# Fitting a nanobody to a cupin domain

A surface that mixes hydrophobic, polar and charged groups poses a chemical problem: a binder must cover the nonpolar patches while giving partners to the polar groups it takes out of water. The site considered here, on a cupin type-2 domain-containing protein from unclassified Candidatus Tectomicrobia, is such a surface.

Target sequence: MSGEGRPEGGRALAVNLGEMVRFVPGGISSRTVFKDERGQAILFCLAPGEDLLEHTAAHPAAVHILEGSGTFEMEGEVHPAAPGALFHLPARLPHAVRAEPGGKGLVFLLTMFFLPK

Starting nanobody (VHH): QVQLVESGGGLVQAGGSLRLSCAASRRLSDFHSVAWFRQAPGKEREFVAKISIRTGKTTYGDSVKGRFTISRDKGKNTVYLQMDSLKPEDTAVYYCAARTLDVGDRNYEIIYYWGQGTQVTVSS

Numbering runs sequentially along each chain and follows no antibody scheme. All structures and binding outcomes are computed, and none has been tested by experiment.

The starting binder meets the target mainly through its CDR3 loop, with help from CDR2 and the framework. Each trial alters the parent sequence, meaning the best design so far, and is compared with it.

## Trial 1

In CDR3, tyrosine 108 to isoleucine and isoleucine 110 to threonine give a binder predicted to be far looser than the parent sequence.

Binder Tyr108 lies against target Ile42, Phe44, His55, Ala57, Leu110 and Met112 and hydrogen-bonds to target His55 and His95. Binder Ile110 touches target Ile28, Ser30 and Phe44. The variant cannot be placed reliably on the target, so its contacts are unknown. Losing the tyrosine is a plausible cause, but the substitutions cannot be judged separately. Neither is kept.

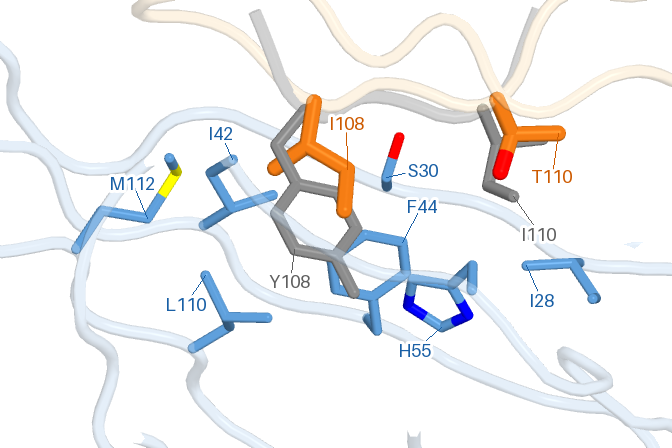
Tyrosine 108 to isoleucine and isoleucine 110 to threonine near target Ile28, Phe44 and His55, with old side chains gray, new ones orange and target residues blue. Dashes in these pictures mark polar contacts in a single prediction; the description keeps to bonds found in a majority of the models.

## Trial 2

With tyrosine 112 to tryptophan in CDR3, predicted affinity is lower than that of the parent sequence.

The tyrosine rests on target Ile28 and hydrogen-bonds to its backbone. Tryptophan gives up these interactions and touches target Gly26, displacing the contact that framework Phe47 made there. A larger ring apparently cannot stand in for a well-placed hydroxyl. Tyr112 stays.

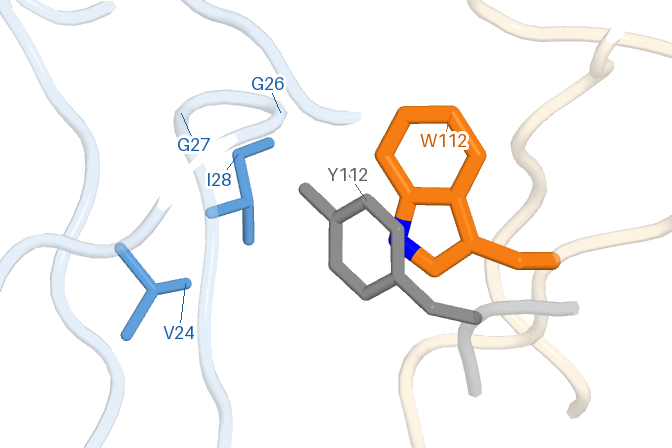
Tyrosine 112 to tryptophan beside target Val24, Gly26, Gly27 and Ile28.

## Trial 3

The binder bearing histidine 32 to aspartate (CDR1), serine 52 to lysine (CDR2) and isoleucine 110 to valine (CDR3) outperforms the parent sequence in the prediction.

Binder Ser52 only grazes target Leu53, whereas the longer, positive lysine forms salt bridges with target Glu50 and Asp51 and a hydrogen bond to the Asp51 backbone. Valine preserves the contacts of isoleucine, including a backbone hydrogen bond to target Ser30. Binder position 32 has no lasting contact in either form. Nearby, binder Leu101 trades target Phe44 for Leu52.

Charge pairing is the most visible gain, though no substitution is isolated. All three enter the parent sequence.

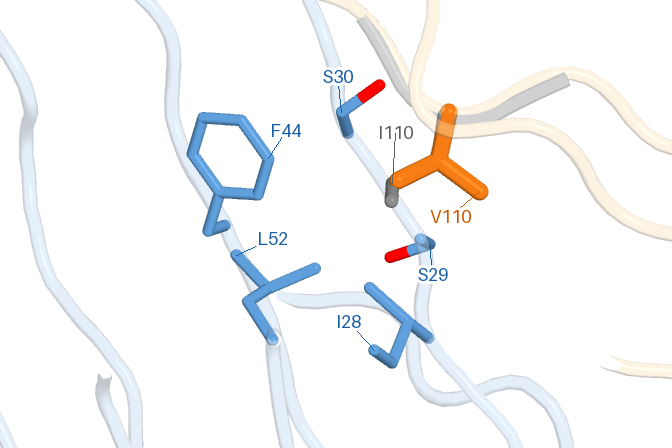
Isoleucine 110 to valine near target Ile28, Ser30, Phe44 and Leu52.

## Trial 4

Changing leucine 101 to phenylalanine in CDR3 gives a binder that is predicted to hold more tightly than the parent sequence.

Leucine touches target Leu52 and His55. Phenylalanine keeps these and also reaches target Phe44, suggesting that a broad, flat ring fills this partly aromatic patch better. The gain comes despite lost contacts from binder Val103 to target Ala57 and binder Val110 to target Ser30. Phe101 is carried forward.

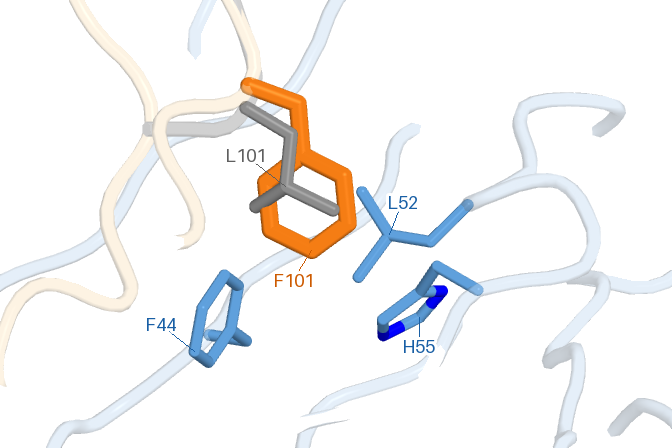
Leucine 101 to phenylalanine among target Phe44, Leu52 and His55.

## Trial 5

For arginine 99 to serine in CDR3, computed affinity falls far below that of the parent sequence.

Arginine lies against target Ile28 and forms a salt bridge with target Glu50. Serine maintains no contact. The position seems to need both reach and positive charge, although this substitution removes them together. Arg99 is retained.

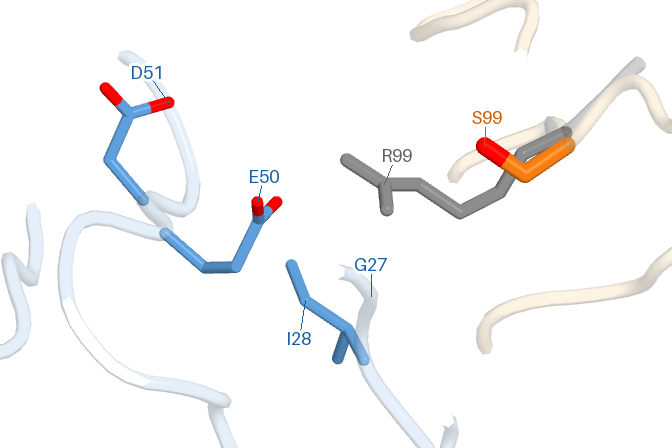
Arginine 99 to serine near target Ile28, Glu50 and Asp51.

## Trial 6

A variant combining arginine 54 to histidine in CDR2 with arginine 99 to glutamate and arginine 106 to leucine in CDR3 is predicted to perform far worse than the parent sequence.

Binder His54 loses the contact with target Leu53. Binder Glu99 hydrogen-bonds to the backbone of target Ile28, but sets a negative charge beside target Glu50 where a salt bridge had been. Binder Leu106 keeps the backbone hydrogen bonds to target Lys35 and Gln40 and the contact with Phe114. Given trial 5, the charge reversal is the leading suspect, though the other changes may contribute. All are discarded.

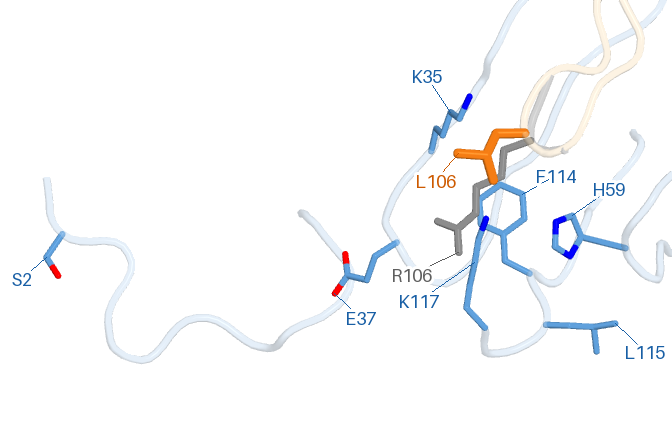
Arginine 106 to leucine near target Lys35, Glu37, His59 and Phe114.

## Trial 7

Phenylalanine 101 to leucine and tyrosine 108 to phenylalanine, both in CDR3, make the modelled binding far looser than that of the parent sequence.

Binder Leu101 now touches only target Leu52. Without its hydroxyl, the ring at binder position 108 cannot hydrogen-bond to target His55 and His95, and its packing shrinks to target Phe44 and Leu110. Trial 4 already favors phenylalanine at 101, so the reversion probably explains part of the loss. The hydroxyl may account for the rest by holding its ring in place. The parent sequence stands.

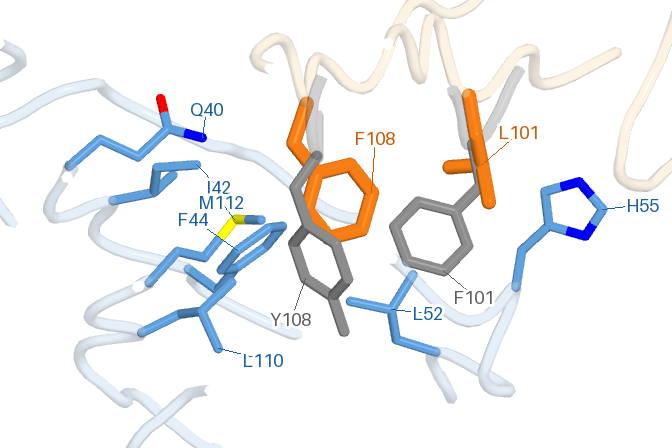
Tyrosine 108 to phenylalanine and phenylalanine 101 to leucine near target Phe44, Leu52, His55 and Leu110.

## Trial 8

With threonine 58 to isoleucine in CDR2 and glycine 104 to serine in CDR3, predicted affinity is higher than that of the parent sequence.

Neither new residue keeps in contact with the target, and the old ones offered only a glancing approach by Gly104 to target Ala58. Binder Arg106 gains packing on target His59 but loses its backbone hydrogen bond to target Lys35, and binder Asp105 and Tyr108 also give up contacts. These shifts do not explain the improvement; an effect on loop shape is possible but unproven. Both substitutions are carried forward.

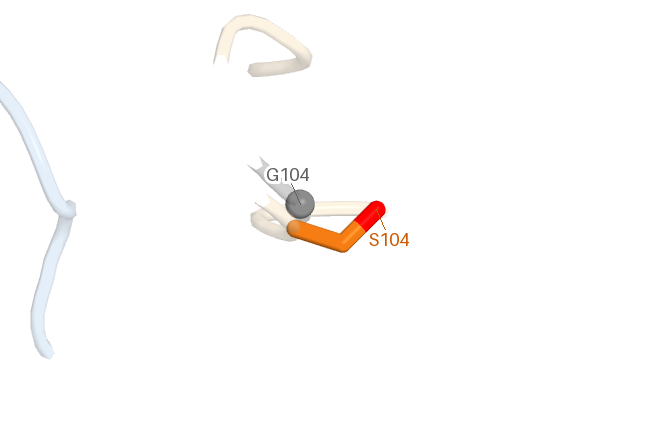
Glycine 104 to serine, with no target residue near enough to be drawn.

## Trial 9

The binder bearing asparagine 107 to leucine and tyrosine 112 to phenylalanine in CDR3 is predicted to underperform the parent sequence.

Binder position 107 goes from brushing target Lys35 to having no stable contact. Binder Phe112 loses the tyrosine's packing on target Val24 and its hydrogen bond to the Ile28 backbone, settling against Gly26 while framework contacts rearrange. The resemblance to trial 2 suggests that the hydroxyl matters, although Leu107 may share responsibility. Neither substitution is kept.

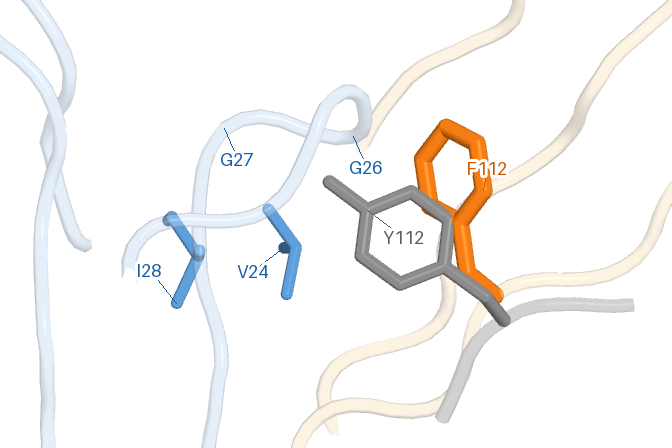
Tyrosine 112 to phenylalanine beside target Val24, Gly26 and Ile28.

## Trial 10

Arginine 106 to serine and tyrosine 108 to serine in CDR3 yield a binder expected to be far looser than the parent sequence.

In the current parent, binder Arg106 forms a salt bridge with target Glu37 and lies on His59 and Phe114; of these, serine keeps only Phe114. Binder Ser108 merely skims the hydrophobic surface that tyrosine covered and makes no hydrogen bond to the target histidines. A hydroxyl apparently achieves little here without a ring to position it, though either truncation could contribute. Both are rejected.

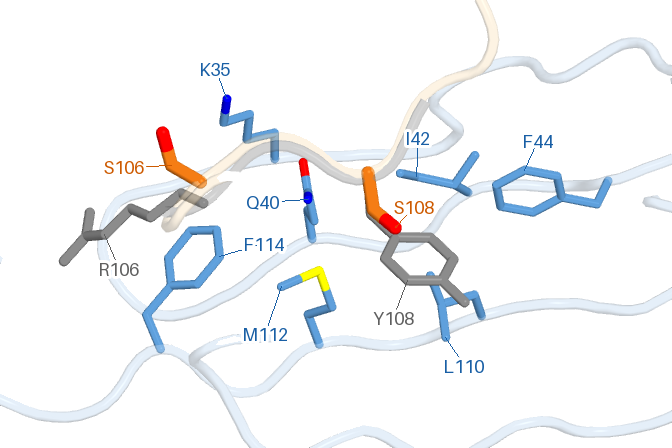
Tyrosine 108 to serine and arginine 106 to serine near target Lys35, Phe44, Leu110 and Phe114.

## Trial 11

For valine 110 to leucine in CDR3, modelled affinity is lower than that of the parent sequence.

Valine touches target Ile28 and makes a backbone hydrogen bond to target Ser30. Leucine extends the packing to target Phe44 and Leu52, but the hydrogen bond disappears, as does the contact of binder Tyr112 with target Val24. Valine and isoleucine both branch at the beta carbon, which may help set the backbone for that bond. Val110 remains.

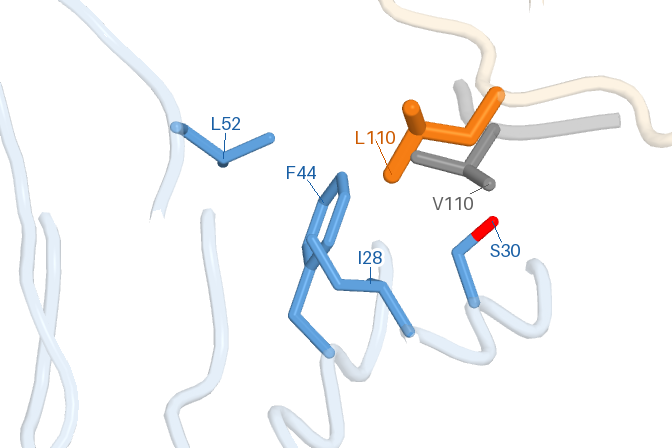
Valine 110 to leucine near target Ile28, Ser30, Phe44 and Leu52.

## Trial 12

The binder bearing arginine 106 to tyrosine in CDR3 falls short of the parent sequence in predicted binding.

Tyrosine keeps the packing on target His59 and Phe114, adds target Lys117 and restores a backbone hydrogen bond to target Lys35. Being neutral, however, it cannot form the salt bridge with target Glu37, and the new contacts apparently do not compensate. Arg106 stays.

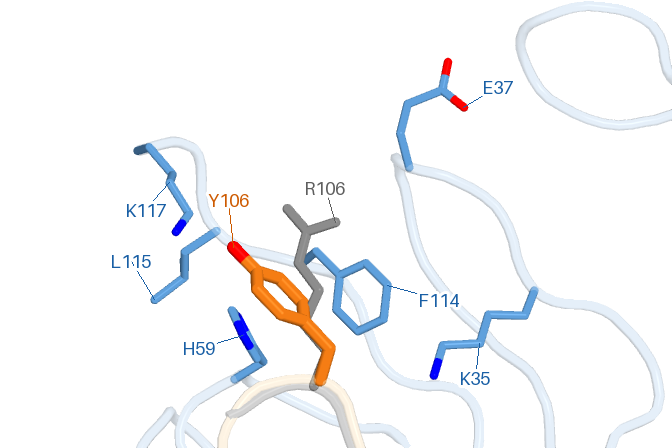
Arginine 106 to tyrosine near target Glu37, His59, Phe114 and Lys117.

## Trial 13

Changing lysine 50 to asparagine in CDR2 leaves predicted binding about on par with the parent sequence.

Lysine forms a salt bridge with target Glu50 and hydrogen-bonds to the backbone of target Gly26, while asparagine scarcely reaches Glu50. Binder Lys57 gains a hydrogen bond to the backbone of target Gly49. The lost bridge may be dispensable because binder Lys52 and Arg99 also pair with Glu50. With no clear gain, the parent sequence keeps Lys50.

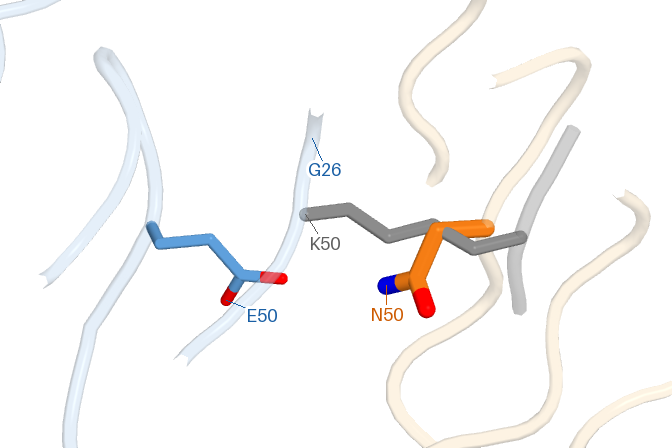
Lysine 50 to asparagine beside target Gly26 and Glu50.

## Trial 14

With lysine 50 to tyrosine and arginine 54 to asparagine in CDR2, computed affinity is lower than that of the parent sequence.

Binder Tyr50 replaces the lysine's polar interactions with packing against target Gly26 and Glu50. Binder Asn54 loses the arginine's hydrogen bond to the backbone of target Glu54 and nearly all contact with Leu53. Because trial 13 tolerates losing the lysine, the cost may come from shortening residue 54, from the bulk of tyrosine, or from both. Neither is adopted.

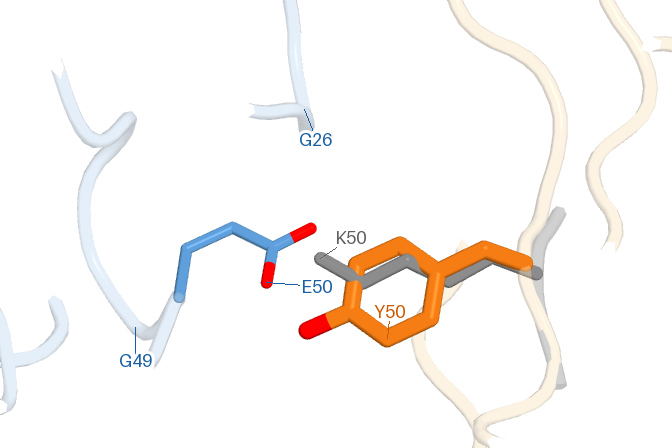
Lysine 50 to tyrosine near target Gly26, Gly49 and Glu50.

## Trial 15

The binder bearing phenylalanine 101 to arginine in CDR3 is predicted to underperform the parent sequence by a wide margin.

Arginine still touches target Leu52 and His55, and even hydrogen-bonds to His55, but it loses target Phe44. Binder Lys50 and Lys52 also lose hydrogen bonds to the target backbone. Placing a charge in this largely nonpolar patch probably costs more in lost hydration than the new bond repays. Phe101 is retained.

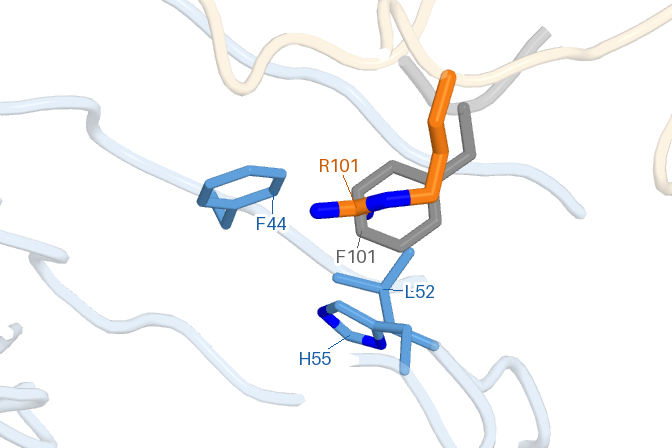
Phenylalanine 101 to arginine among target Phe44, Leu52 and His55.

## Trial 16

Phenylalanine 101 to leucine and aspartate 105 to tyrosine in CDR3 give a binder predicted to be looser than the parent sequence.

Leucine again fails to reach target Phe44. Binder Asp105 only skirts target Ala58 and His59, and its replacement gains a backbone hydrogen bond to His59 but no packing for its ring. The result agrees with trial 4, leaving the separate effect of Tyr105 unknown. The parent sequence is unchanged.

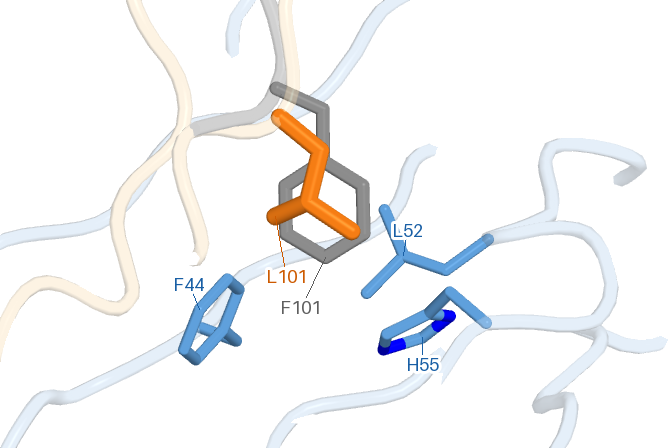
Phenylalanine 101 to leucine beside target Phe44, Leu52 and His55.

## Trial 17

For phenylalanine 101 to methionine with tyrosine 108 to glutamate in CDR3, predicted affinity is far lower than that of the parent sequence.

Binder Met101 touches target Phe44 and Leu52 but loses His55. Binder Glu108 retains only target Leu110 and Met112, with no hydrogen bonds to the histidines. A carboxylate against hydrophobic side chains is likely unfavorable, though methionine may add to the loss. Both are discarded.

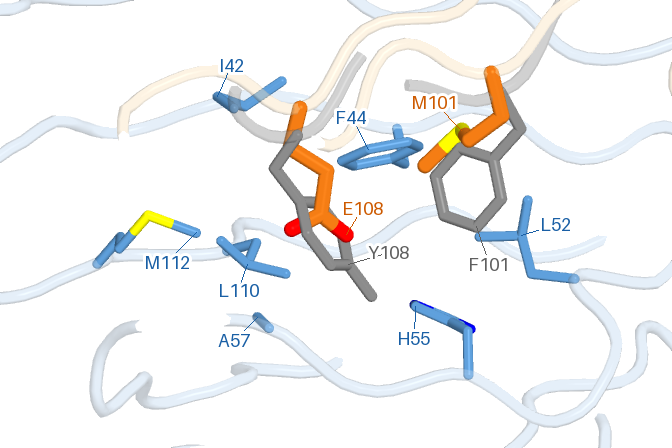
Tyrosine 108 to glutamate and phenylalanine 101 to methionine near target Phe44, His55, Leu110 and Met112.

## What the target asks of a binder

The best design is that of trial 8, with a confidently modelled interface and far better predicted binding than the start. It carries Asp32, Lys52, Ile58, Phe101, Ser104 and Val110 as its new residues.

Final sequence: QVQLVESGGGLVQAGGSLRLSCAASRRLSDFDSVAWFRQAPGKEREFVAKIKIRTGKITYGDSVKGRFTISRDKGKNTVYLQMDSLKPEDTAVYYCAARTFDVSDRNYEVIYYWGQGTQVTVSS

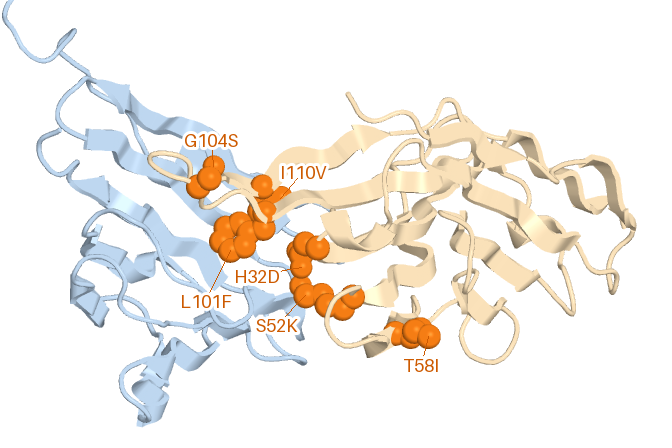
The final complex, with the target pale blue, the binder pale orange and side chains that differ from the start shown as orange spheres.

The predictions favor aromatic rings at the center of the interface. Binder Phe101 spans target Phe44, Leu52 and His55. Binder Tyr108 covers the adjoining hydrophobic surface and hydrogen-bonds to target His55 and His95; every variant lacking it fares far worse, although each carries another substitution too. Beside target Ile28, the models prefer valine or isoleucine at binder position 110 and tyrosine at 112, which preserve hydrogen bonds involving the backbone.

Around this center, they favor long, positive binder side chains facing the target's acids: Arg99 at Glu50, Arg106 at Glu37 and, with less direct evidence, Lys52 at Glu50 and Asp51. Binder Lys50 appears replaceable by asparagine.

The predictions argue against charge in the hydrophobic center, a short or acidic residue at binder position 99, and extra bulk or packing obtained at the expense of a well-placed hydrogen bond or salt bridge.